# Mutating a helical minibinder against an AMP-binding enzyme C-terminal domain

The target was an AMP-binding enzyme C-terminal domain-containing protein from an Actinomycetes bacterium: MDRESDMILSGGVNIYPREIEDALLLHPEIVEVAVVGRPSREWGEEVVAYVVTNSSRPVEQLVAEAIGDVAPYKRPRQTFLVESLPRNSTGKLLKRELRDQAAATGTTPEVSA

The starting binder had 83 residues: SRALRAADKETDDQVSAVLDRSEKIFKGIRAEARQLRRETGDRKLAAAYLEAELSIAIAGMLREIEGINESHRREREAILRNQ

Predicted structure:
């Protein structure tokens, strides 16, 4: 009984990646985007974005320009600039791989080691 | 409809306010835990403080959000009933 969609539950609130992805894709310098959730101690899940651009500008600035109508709590907590998004042989985006990558980035409330 | 859009926007604003306050609270708790570790040198004590205080703060945030979502659901139902 997995979530059928790729919905993100953050701070008790349902967030739908498509809303965010659609907003970001309106920006002419954003070529591809995938929005996923990653585990968060405080939030349950938090929103992150993987973005492919055709620009040398900081990806956070491009996201800030594109995200204006999306409520602040839905906006990516972190954006990753990537060269490409993972796809299978038919071109389908492999969000499971991105969720796994994102989970690895969000984990460490660390003791110093 | 305009009524539904207005209700949704008000809810987004209310949620944003709770989450913004909660983020400040979480940052404060983490700063207190760091201070406790510096003052005592005791990592286990600081970690226990952090876990206990974050758990309380998270529960409070979730109760506030649940209340907002419940009020929002009732308001949307009333609007739809009147159409």
């Amino acid at each position: 009984m997995d979530r059928e969609s790729d919905m993100i539950l953050s701070g008790g609130v349902n967030i739908y990646p498509r809303e965010i992805e659609d907003a970001l894709l309106l920006h002419p310098e954003i070529v591809e985007v995938a929005v996923v959730g990653r585990p968060s101690r405080e939030w349950g899940e938090e929103v992150v974005a993987y973005v492919v651009t055709n620009s040398s500008r900081p990806v956070e600035q491009l996201v800030a320009e594109a995200i204006g109508d999306v409520a602040p709590y839905k906006r990516p907590r972190q954006t990753f600039l990537v060269e490409s998004l993972p796809r299978n042989s038919t071109g389908k985006l492999l969000k499971r791989e991105l969720r796994d990558q994102a989970a690895a980035t969000g984990t460490t409330p660390e003791v110093s080691a | 409809s305009r009524a539904l859009r207005a209700a949704d926007k008000e809810t987004d604003d209310q949620v944003s306010a709770v989450l913004d306050r909660s983020e400040k609270i979480f940052k404060g708790i983490r700063a207190e835990a760091r201070q406790l570790r510096r003052e005592t040198g005791d990592r286990k004590l600081a970690a226990a403080y952090l876990e206990a205080e974050l758990s309380i703060a998270i529960a409070g945030m979730l109760r506030e959000i649940e209340g907002i979502n419940e009020s929002h659901r009732r308001e949307r139902e009333a609007i739809l009933r009147n159409q």

In the starting model, binder helix 1 lay across target Ala71, Tyr73 and Trp43 and formed salt bridges with target Arg77 and Glu42. Helix 2 met two target loops, Gly11 to Val13 and Arg41 to Trp43.

Each step made one mutation in the parent sequence, meaning the best design so far. Every structure, gain, loss and tie described here was computed rather than measured.

## Step 1: Serine in place of Leu19

With serine in place of Leu19, the binder showed a large loss in predicted affinity. The helix 1 leucine had rested against target Trp43 and Tyr73, and the variant could not be placed reliably. A small polar side chain was probably a poor partner for those aromatic rings.

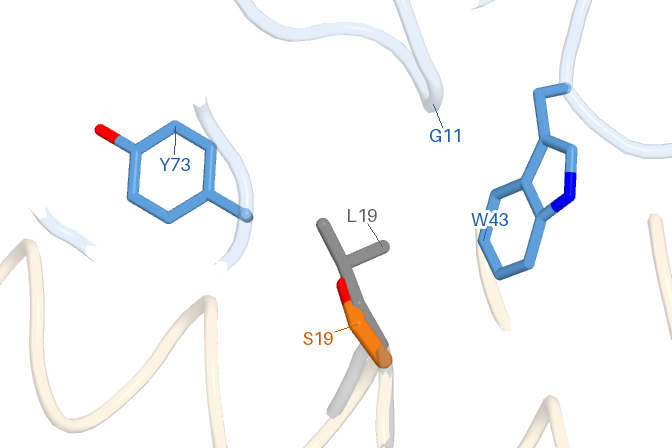
Serine (orange) in place of Leu19 (gray), overlaid on the parent's pose, with target Gly11, Trp43 and Tyr73 (blue). Only one of the repeated predictions is pictured each time, with dashes for its possible hydrogen bonds; the discussion ignores those that don't recur across predictions.

## Step 2: Threonine in place of Ser22

Threonine in place of Ser22 moved predicted binding in neither direction and was not kept. Both residues only grazed target Trp43 from helix 1, so the added methyl group apparently had little to do. Binder Leu54 gained contact with target Glu42, without evident benefit.

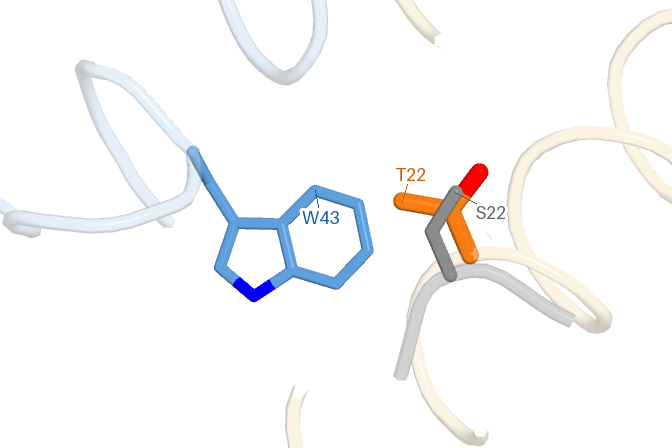
Threonine in place of Ser22, with target Trp43.

## Step 3: Alanine in place of Leu54

In silico, affinity declined steeply with alanine in place of Leu54. The helix 2 leucine had only brushed target Arg41 and Glu42, yet shortening it left no dependable model of the complex. Such light contacts did not explain so large a loss.

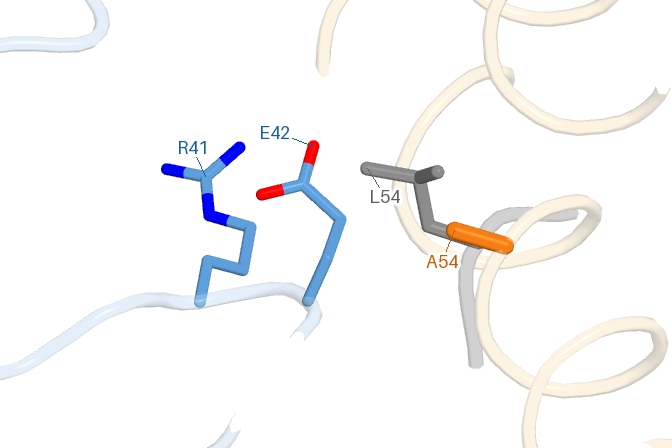
Alanine in place of Leu54, overlaid on the parent's pose, with target Arg41 and Glu42.

## Step 4: Leucine in place of Asn69

When the binder took on leucine in place of Asn69, its predicted engagement was badly impaired. The asparagine, on helix 2, had just reached target Gly12, while the variant's position was uncertain. An amide can hydrogen-bond to exposed backbone and leucine cannot, which may have mattered beside a glycine.

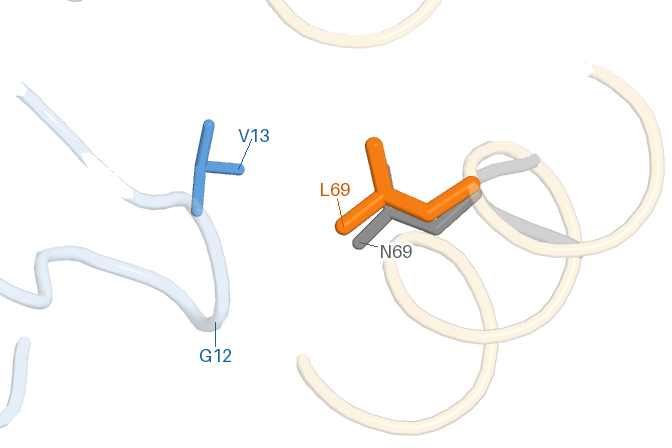
Leucine in place of Asn69, overlaid on the parent's pose, with target Gly12 and Val13.

## Step 5: Methionine in place of Glu51

In the variant with methionine in place of Glu51, modelled binding was far weaker than in the parent sequence. The helix 2 glutamate had lightly touched target Arg41, and no convincing complex emerged without it. Losing a negative charge near that arginine was a plausible cause.

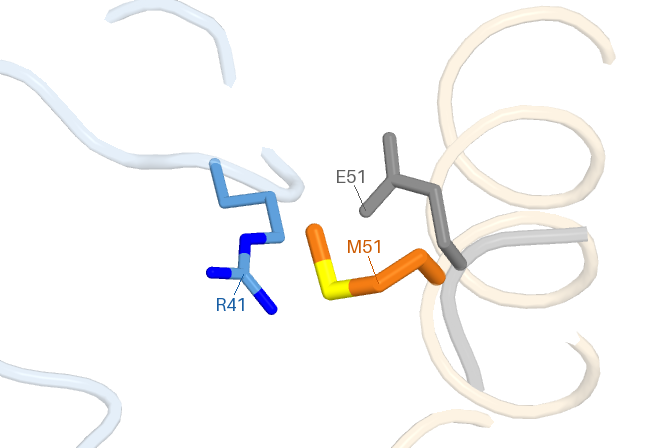
Methionine in place of Glu51, overlaid on the parent's pose, with target Arg41.

## Step 6: Glutamate in place of Ala47

With glutamate in place of Ala47, the binder was predicted to outbind the parent sequence by a wide margin. The alanine had made no lasting contact from helix 2, whereas glutamate reached Val111, near the target's C-terminus. Since valine is uncharged, the extra length may have mattered more than the charge. This variant became the parent sequence.

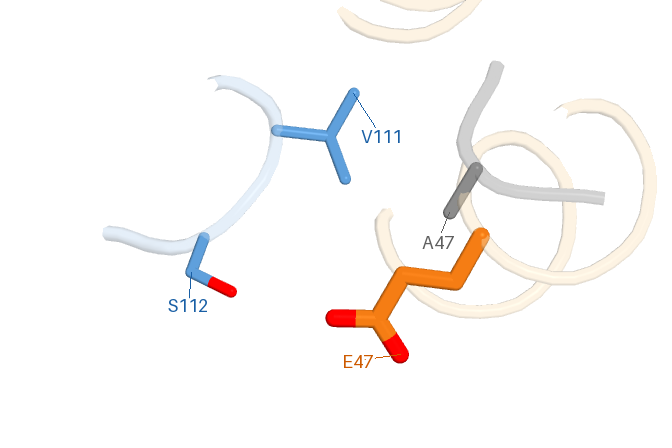
Glutamate in place of Ala47, with target Val111 and Ser112.

## Step 7: Arginine in place of Ile56

After arginine was put in place of Ile56, predicted affinity stayed about level. Neither residue consistently met the target from this helix 2 position, which probably explained the tolerance. Binder Leu50 picked up contact with target Glu110, but the mutation was not retained.

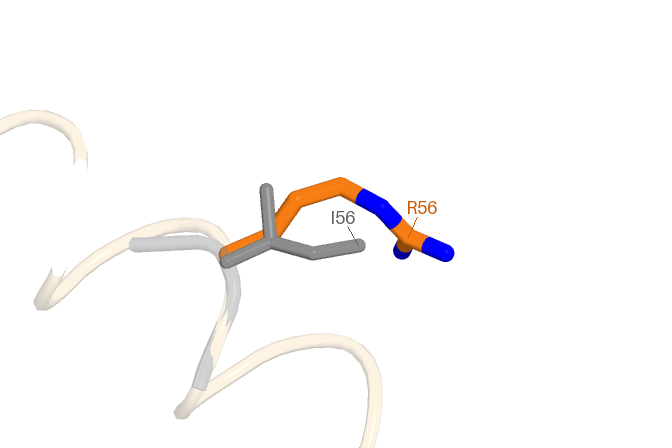
Arginine in place of Ile56, with no target residue near enough to draw.

## Step 8: Tyrosine in place of Phe26

Tyrosine in place of Phe26 sent predicted binding sharply downward. Either ring on helix 1 lay against target Glu42 and Trp43, and binder Ser22 and Leu54 even gained contacts with target Trp43 and Arg41, respectively. The contacts left the loss unexplained, although burying a hydroxyl without a partner can be costly.

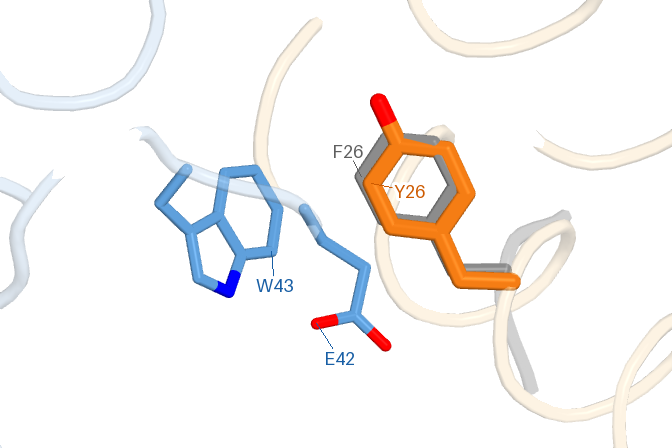
Tyrosine in place of Phe26, with target Glu42 and Trp43.

## Step 9: Histidine in place of Leu54

Computed affinity declined with histidine in place of Leu54. Histidine pressed against target Glu42 and hydrogen-bonded to it, where leucine had only skimmed target Arg41 and Glu42. A new hydrogen bond was thus no guarantee of improvement. Together with the alanine result, this suggested a preference for a sizeable nonpolar side chain.

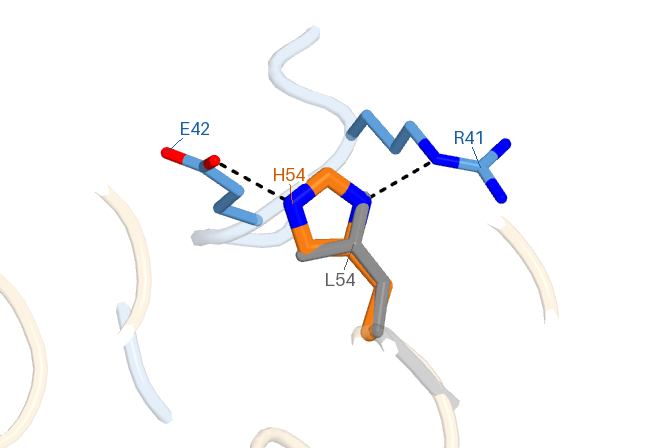
Histidine in place of Leu54, with target Arg41 and Glu42.

## Step 10: Tyrosine in place of Glu51

Once the binder took on tyrosine in place of Glu51, its modelled engagement was severely impaired. In the current parent sequence, the glutamate formed a salt bridge with target Arg41. Tyrosine, like methionine, offered no charge for that pairing and yielded no reliable arrangement on the target.

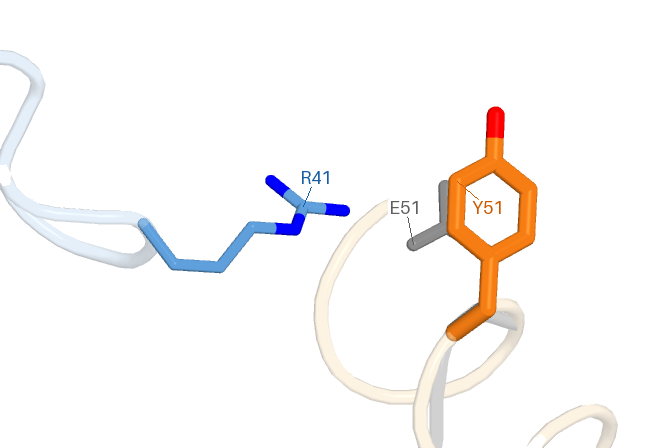
Tyrosine in place of Glu51, overlaid on the parent's pose, with target Arg41.

## Step 11: Asparagine in place of Asp12

In the variant with asparagine in place of Asp12, predicted binding was much weaker. The helix 1 aspartate had sat against target Ala71 and Tyr73, hydrogen-bonding to the tyrosine, and the variant had no well-defined placement. Because the two side chains are similar in size, the loss pointed to the carboxylate's charge or its ability to accept hydrogen bonds.

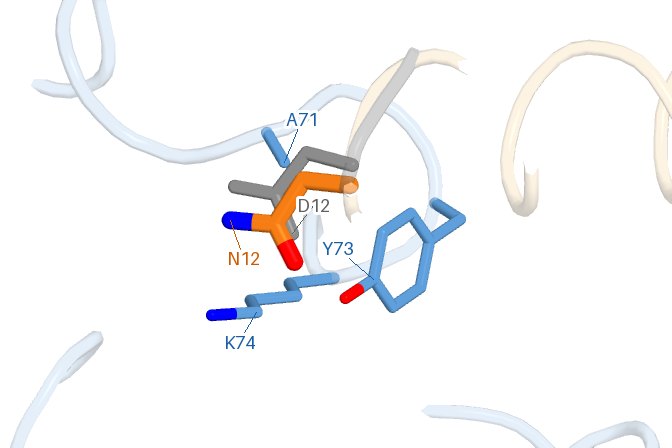
Asparagine in place of Asp12, overlaid on the parent's pose, with target Ala71, Tyr73 and Lys74.

## Step 12: Lysine in place of Leu62

Carrying lysine in place of Leu62, the binder was expected to fall far short of the parent sequence. The helix 2 leucine had covered target Gly11, whereas lysine made no stable contact. The salt bridge from binder Glu51 to target Arg41 also disappeared, suggesting that the disturbance spread along the helix.

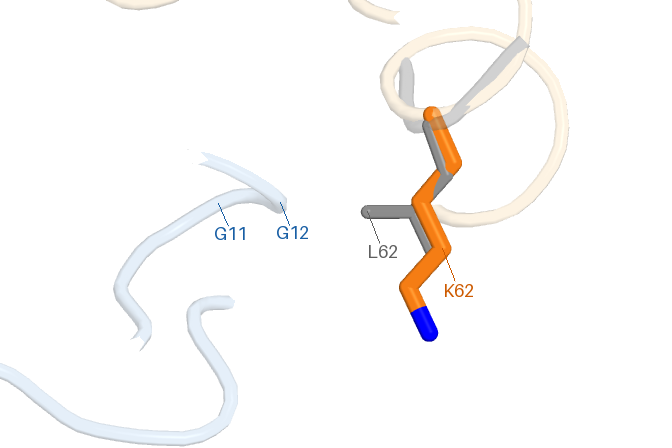
Lysine in place of Leu62, with target Gly11 and Gly12.

## Step 13: Aspartate in place of Glu51

With aspartate in place of Glu51, the binder roughly matched the parent sequence in predicted affinity. The shorter acid preserved the salt bridge to target Arg41, and binder Leu54 settled against the same arginine. Set beside methionine and tyrosine, this implied that charge mattered more than length. The parent sequence kept glutamate.

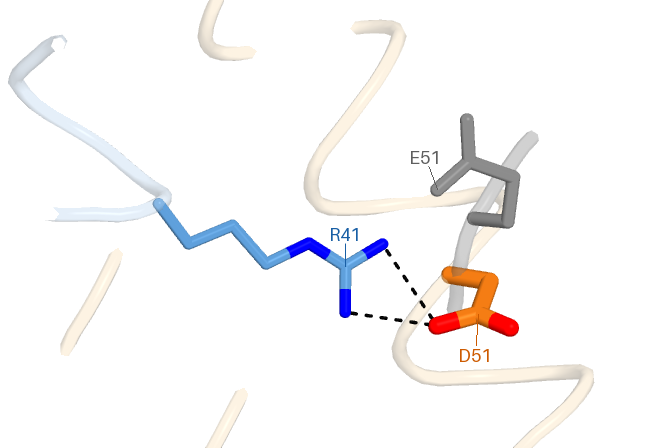
Aspartate in place of Glu51, with target Arg41.

## Step 14: Leucine in place of Ile65

Leucine in place of Ile65 drove predicted binding far downward. The helix 2 isoleucine had fitted against target Gly12 and Val13, and its isomer gave no trustworthy complex. Hydrophobicity alone seemed insufficient at this loop, where the position of the side chain's branch may have determined the fit.

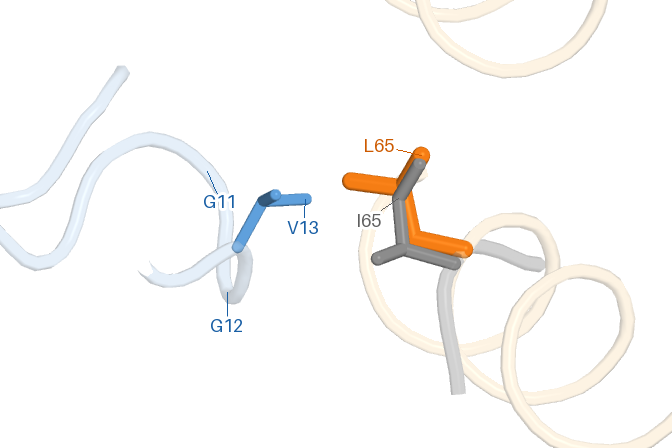
Leucine in place of Ile65, with target Gly11, Gly12 and Val13.

## Step 15: Methionine in place of Val15

In silico, affinity with methionine in place of Val15 was on par with the parent sequence. From helix 1, methionine maintained valine's contact with target Tyr73 and also reached target Val13. The cost of ordering a flexible side chain perhaps offset the added packing. Valine stayed.

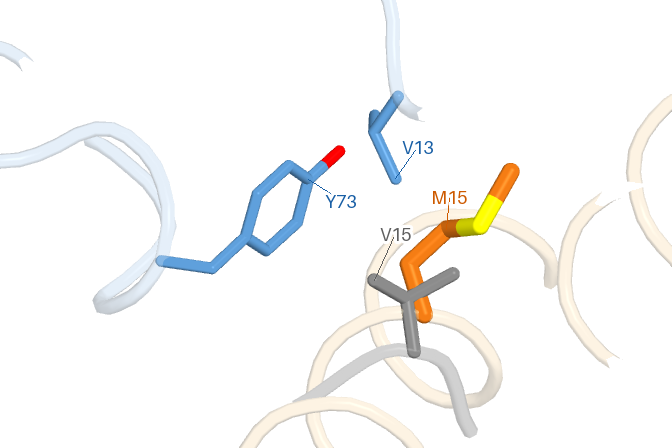
Methionine in place of Val15, with target Val13 and Tyr73.

## Step 16: Leucine in place of Ser16

When the binder took on leucine in place of Ser16, its predicted engagement was greatly impaired. The serine had made only glancing contact with target Pro72 and Tyr73, and the variant could not be positioned with confidence. There may have been too little room for leucine between helix 1 and this target helix.

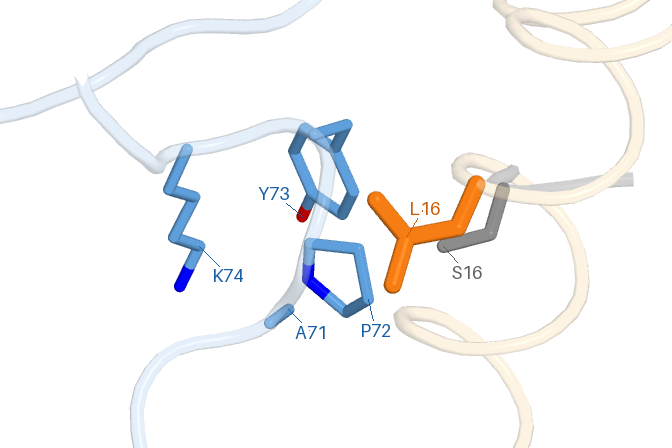
Leucine in place of Ser16, overlaid on the parent's pose, with target Ala71, Pro72, Tyr73 and Lys74.

## Step 17: Phenylalanine in place of Thr11

In the variant with phenylalanine in place of Thr11, modelled binding was far stronger. Threonine had made no persistent contact from helix 1, but the ring reached target Val13, and binder Asp12 gained a salt bridge with target Lys74. Both the nonpolar packing and the charge pair plausibly contributed. The mutation joined Glu47 in the parent sequence.

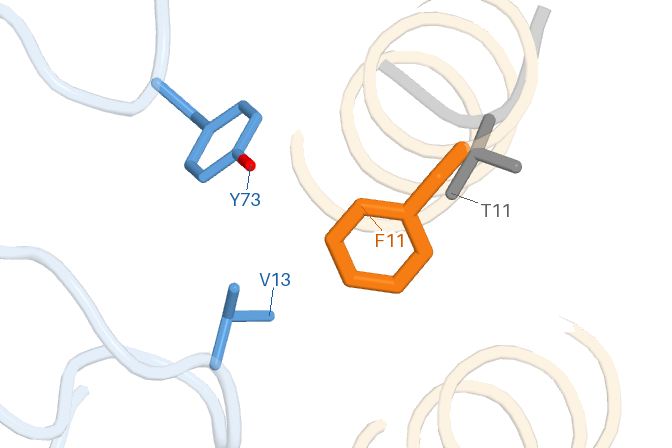
Phenylalanine in place of Thr11, with target Val13 and Tyr73.

## Step 18: Phenylalanine in place of Leu19

With phenylalanine in place of Leu19, the binder was predicted to outbind the parent sequence. The ring kept leucine's contacts with target Trp43 and Tyr73 and added target Ser10, Gly11 and Val13. Binder Ser16 now met target Pro72 and hydrogen-bonded to the backbone of target Tyr73, while binder Leu62 regained contact with target Gly11. Read alongside the serine result, this suggested a space that rewarded nonpolar bulk. The mutation was carried forward.

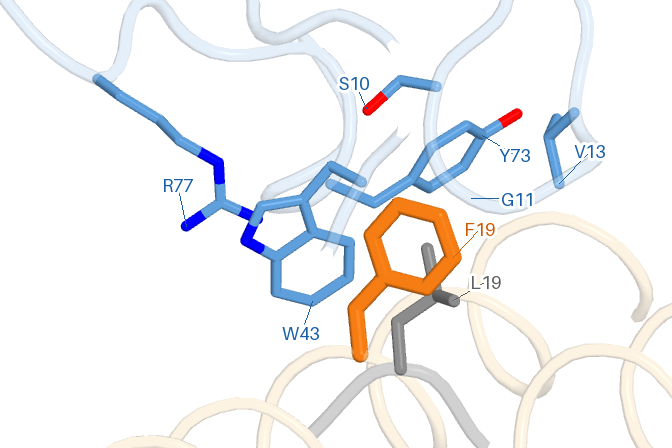
Phenylalanine in place of Leu19, with target Ser10, Gly11, Val13, Trp43, Tyr73 and Arg77.

## Step 19: Serine in place of Ala46

After serine was put in place of Ala46, predicted affinity was about unchanged. The helix 2 alanine had scarcely reached target Val111, and serine made no regular contact, so little seemed to be at stake. The mutation was not kept.

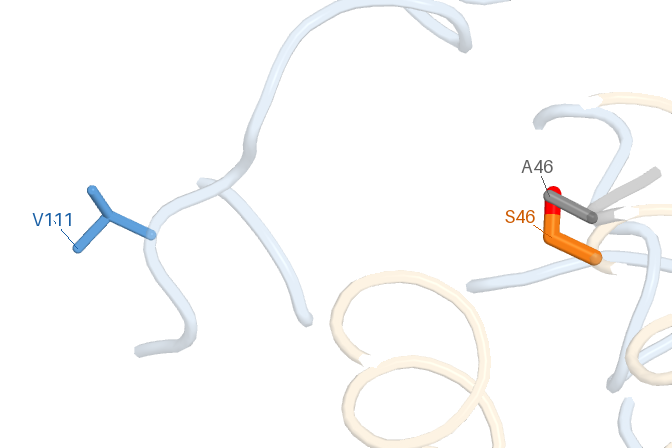
Serine in place of Ala46, with target Val111.

## The resulting design

The best design combined glutamate in place of Ala47, phenylalanine in place of Thr11 and phenylalanine in place of Leu19. It was predicted to bind far better than the starting binder, with a confidently modelled interface.

Its sequence was: SRALRAADKEFDDQVSAVFDRSEKIFKGIRAEARQLRRETGDRKLAEAYLEAELSIAIAGMLREIEGINESHRREREAILRNQ

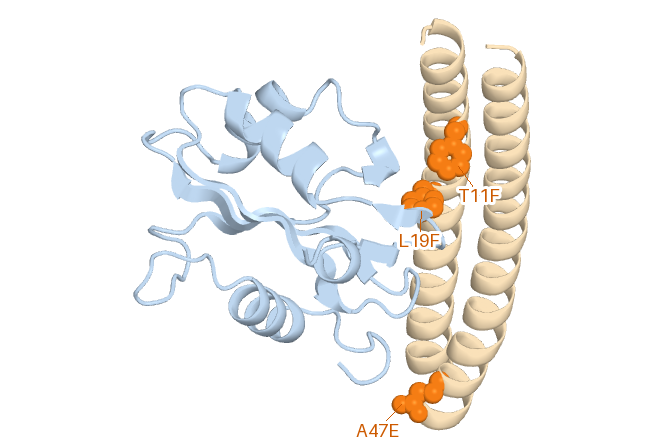
The whole final complex, with the target pale blue, the binder pale orange and the side chains that differ from the start as orange spheres.

## What this target wanted from a binder

On binder helix 1, the predictions favored phenylalanine at position 11 against target Val13, at 19 against target Trp43, Tyr73 and the glycine loop, and at 26 against target Glu42 and Trp43. They also favored binder Asp12 beside target Tyr73 and Lys74, and a small serine at 16. Binder Glu23 and Arg30 paired with target Arg77 and Glu42, and binder Arg37 hydrogen-bonded to the backbone of target Val111, although these positions were never varied.

On helix 2, the predictions favored glutamate at 47 to reach target Val111 and either acid at 51 for target Arg41. Binder Leu54 suited target Arg41 and Glu42, while binder Leu62, Ile65 and Asn69 lined the target's Gly11 to Val13 stretch, with the asparagine finally hydrogen-bonding to the backbone of target Gly12.

The changes to avoid in the binder, by these predictions, were neutralizing positions 12 or 51, putting small or polar residues at 19 or 54, and introducing lysine at 62 or leucine at 16 or 69. Even tyrosine at 26 and leucine at 65, both conservative on paper, carried large predicted costs.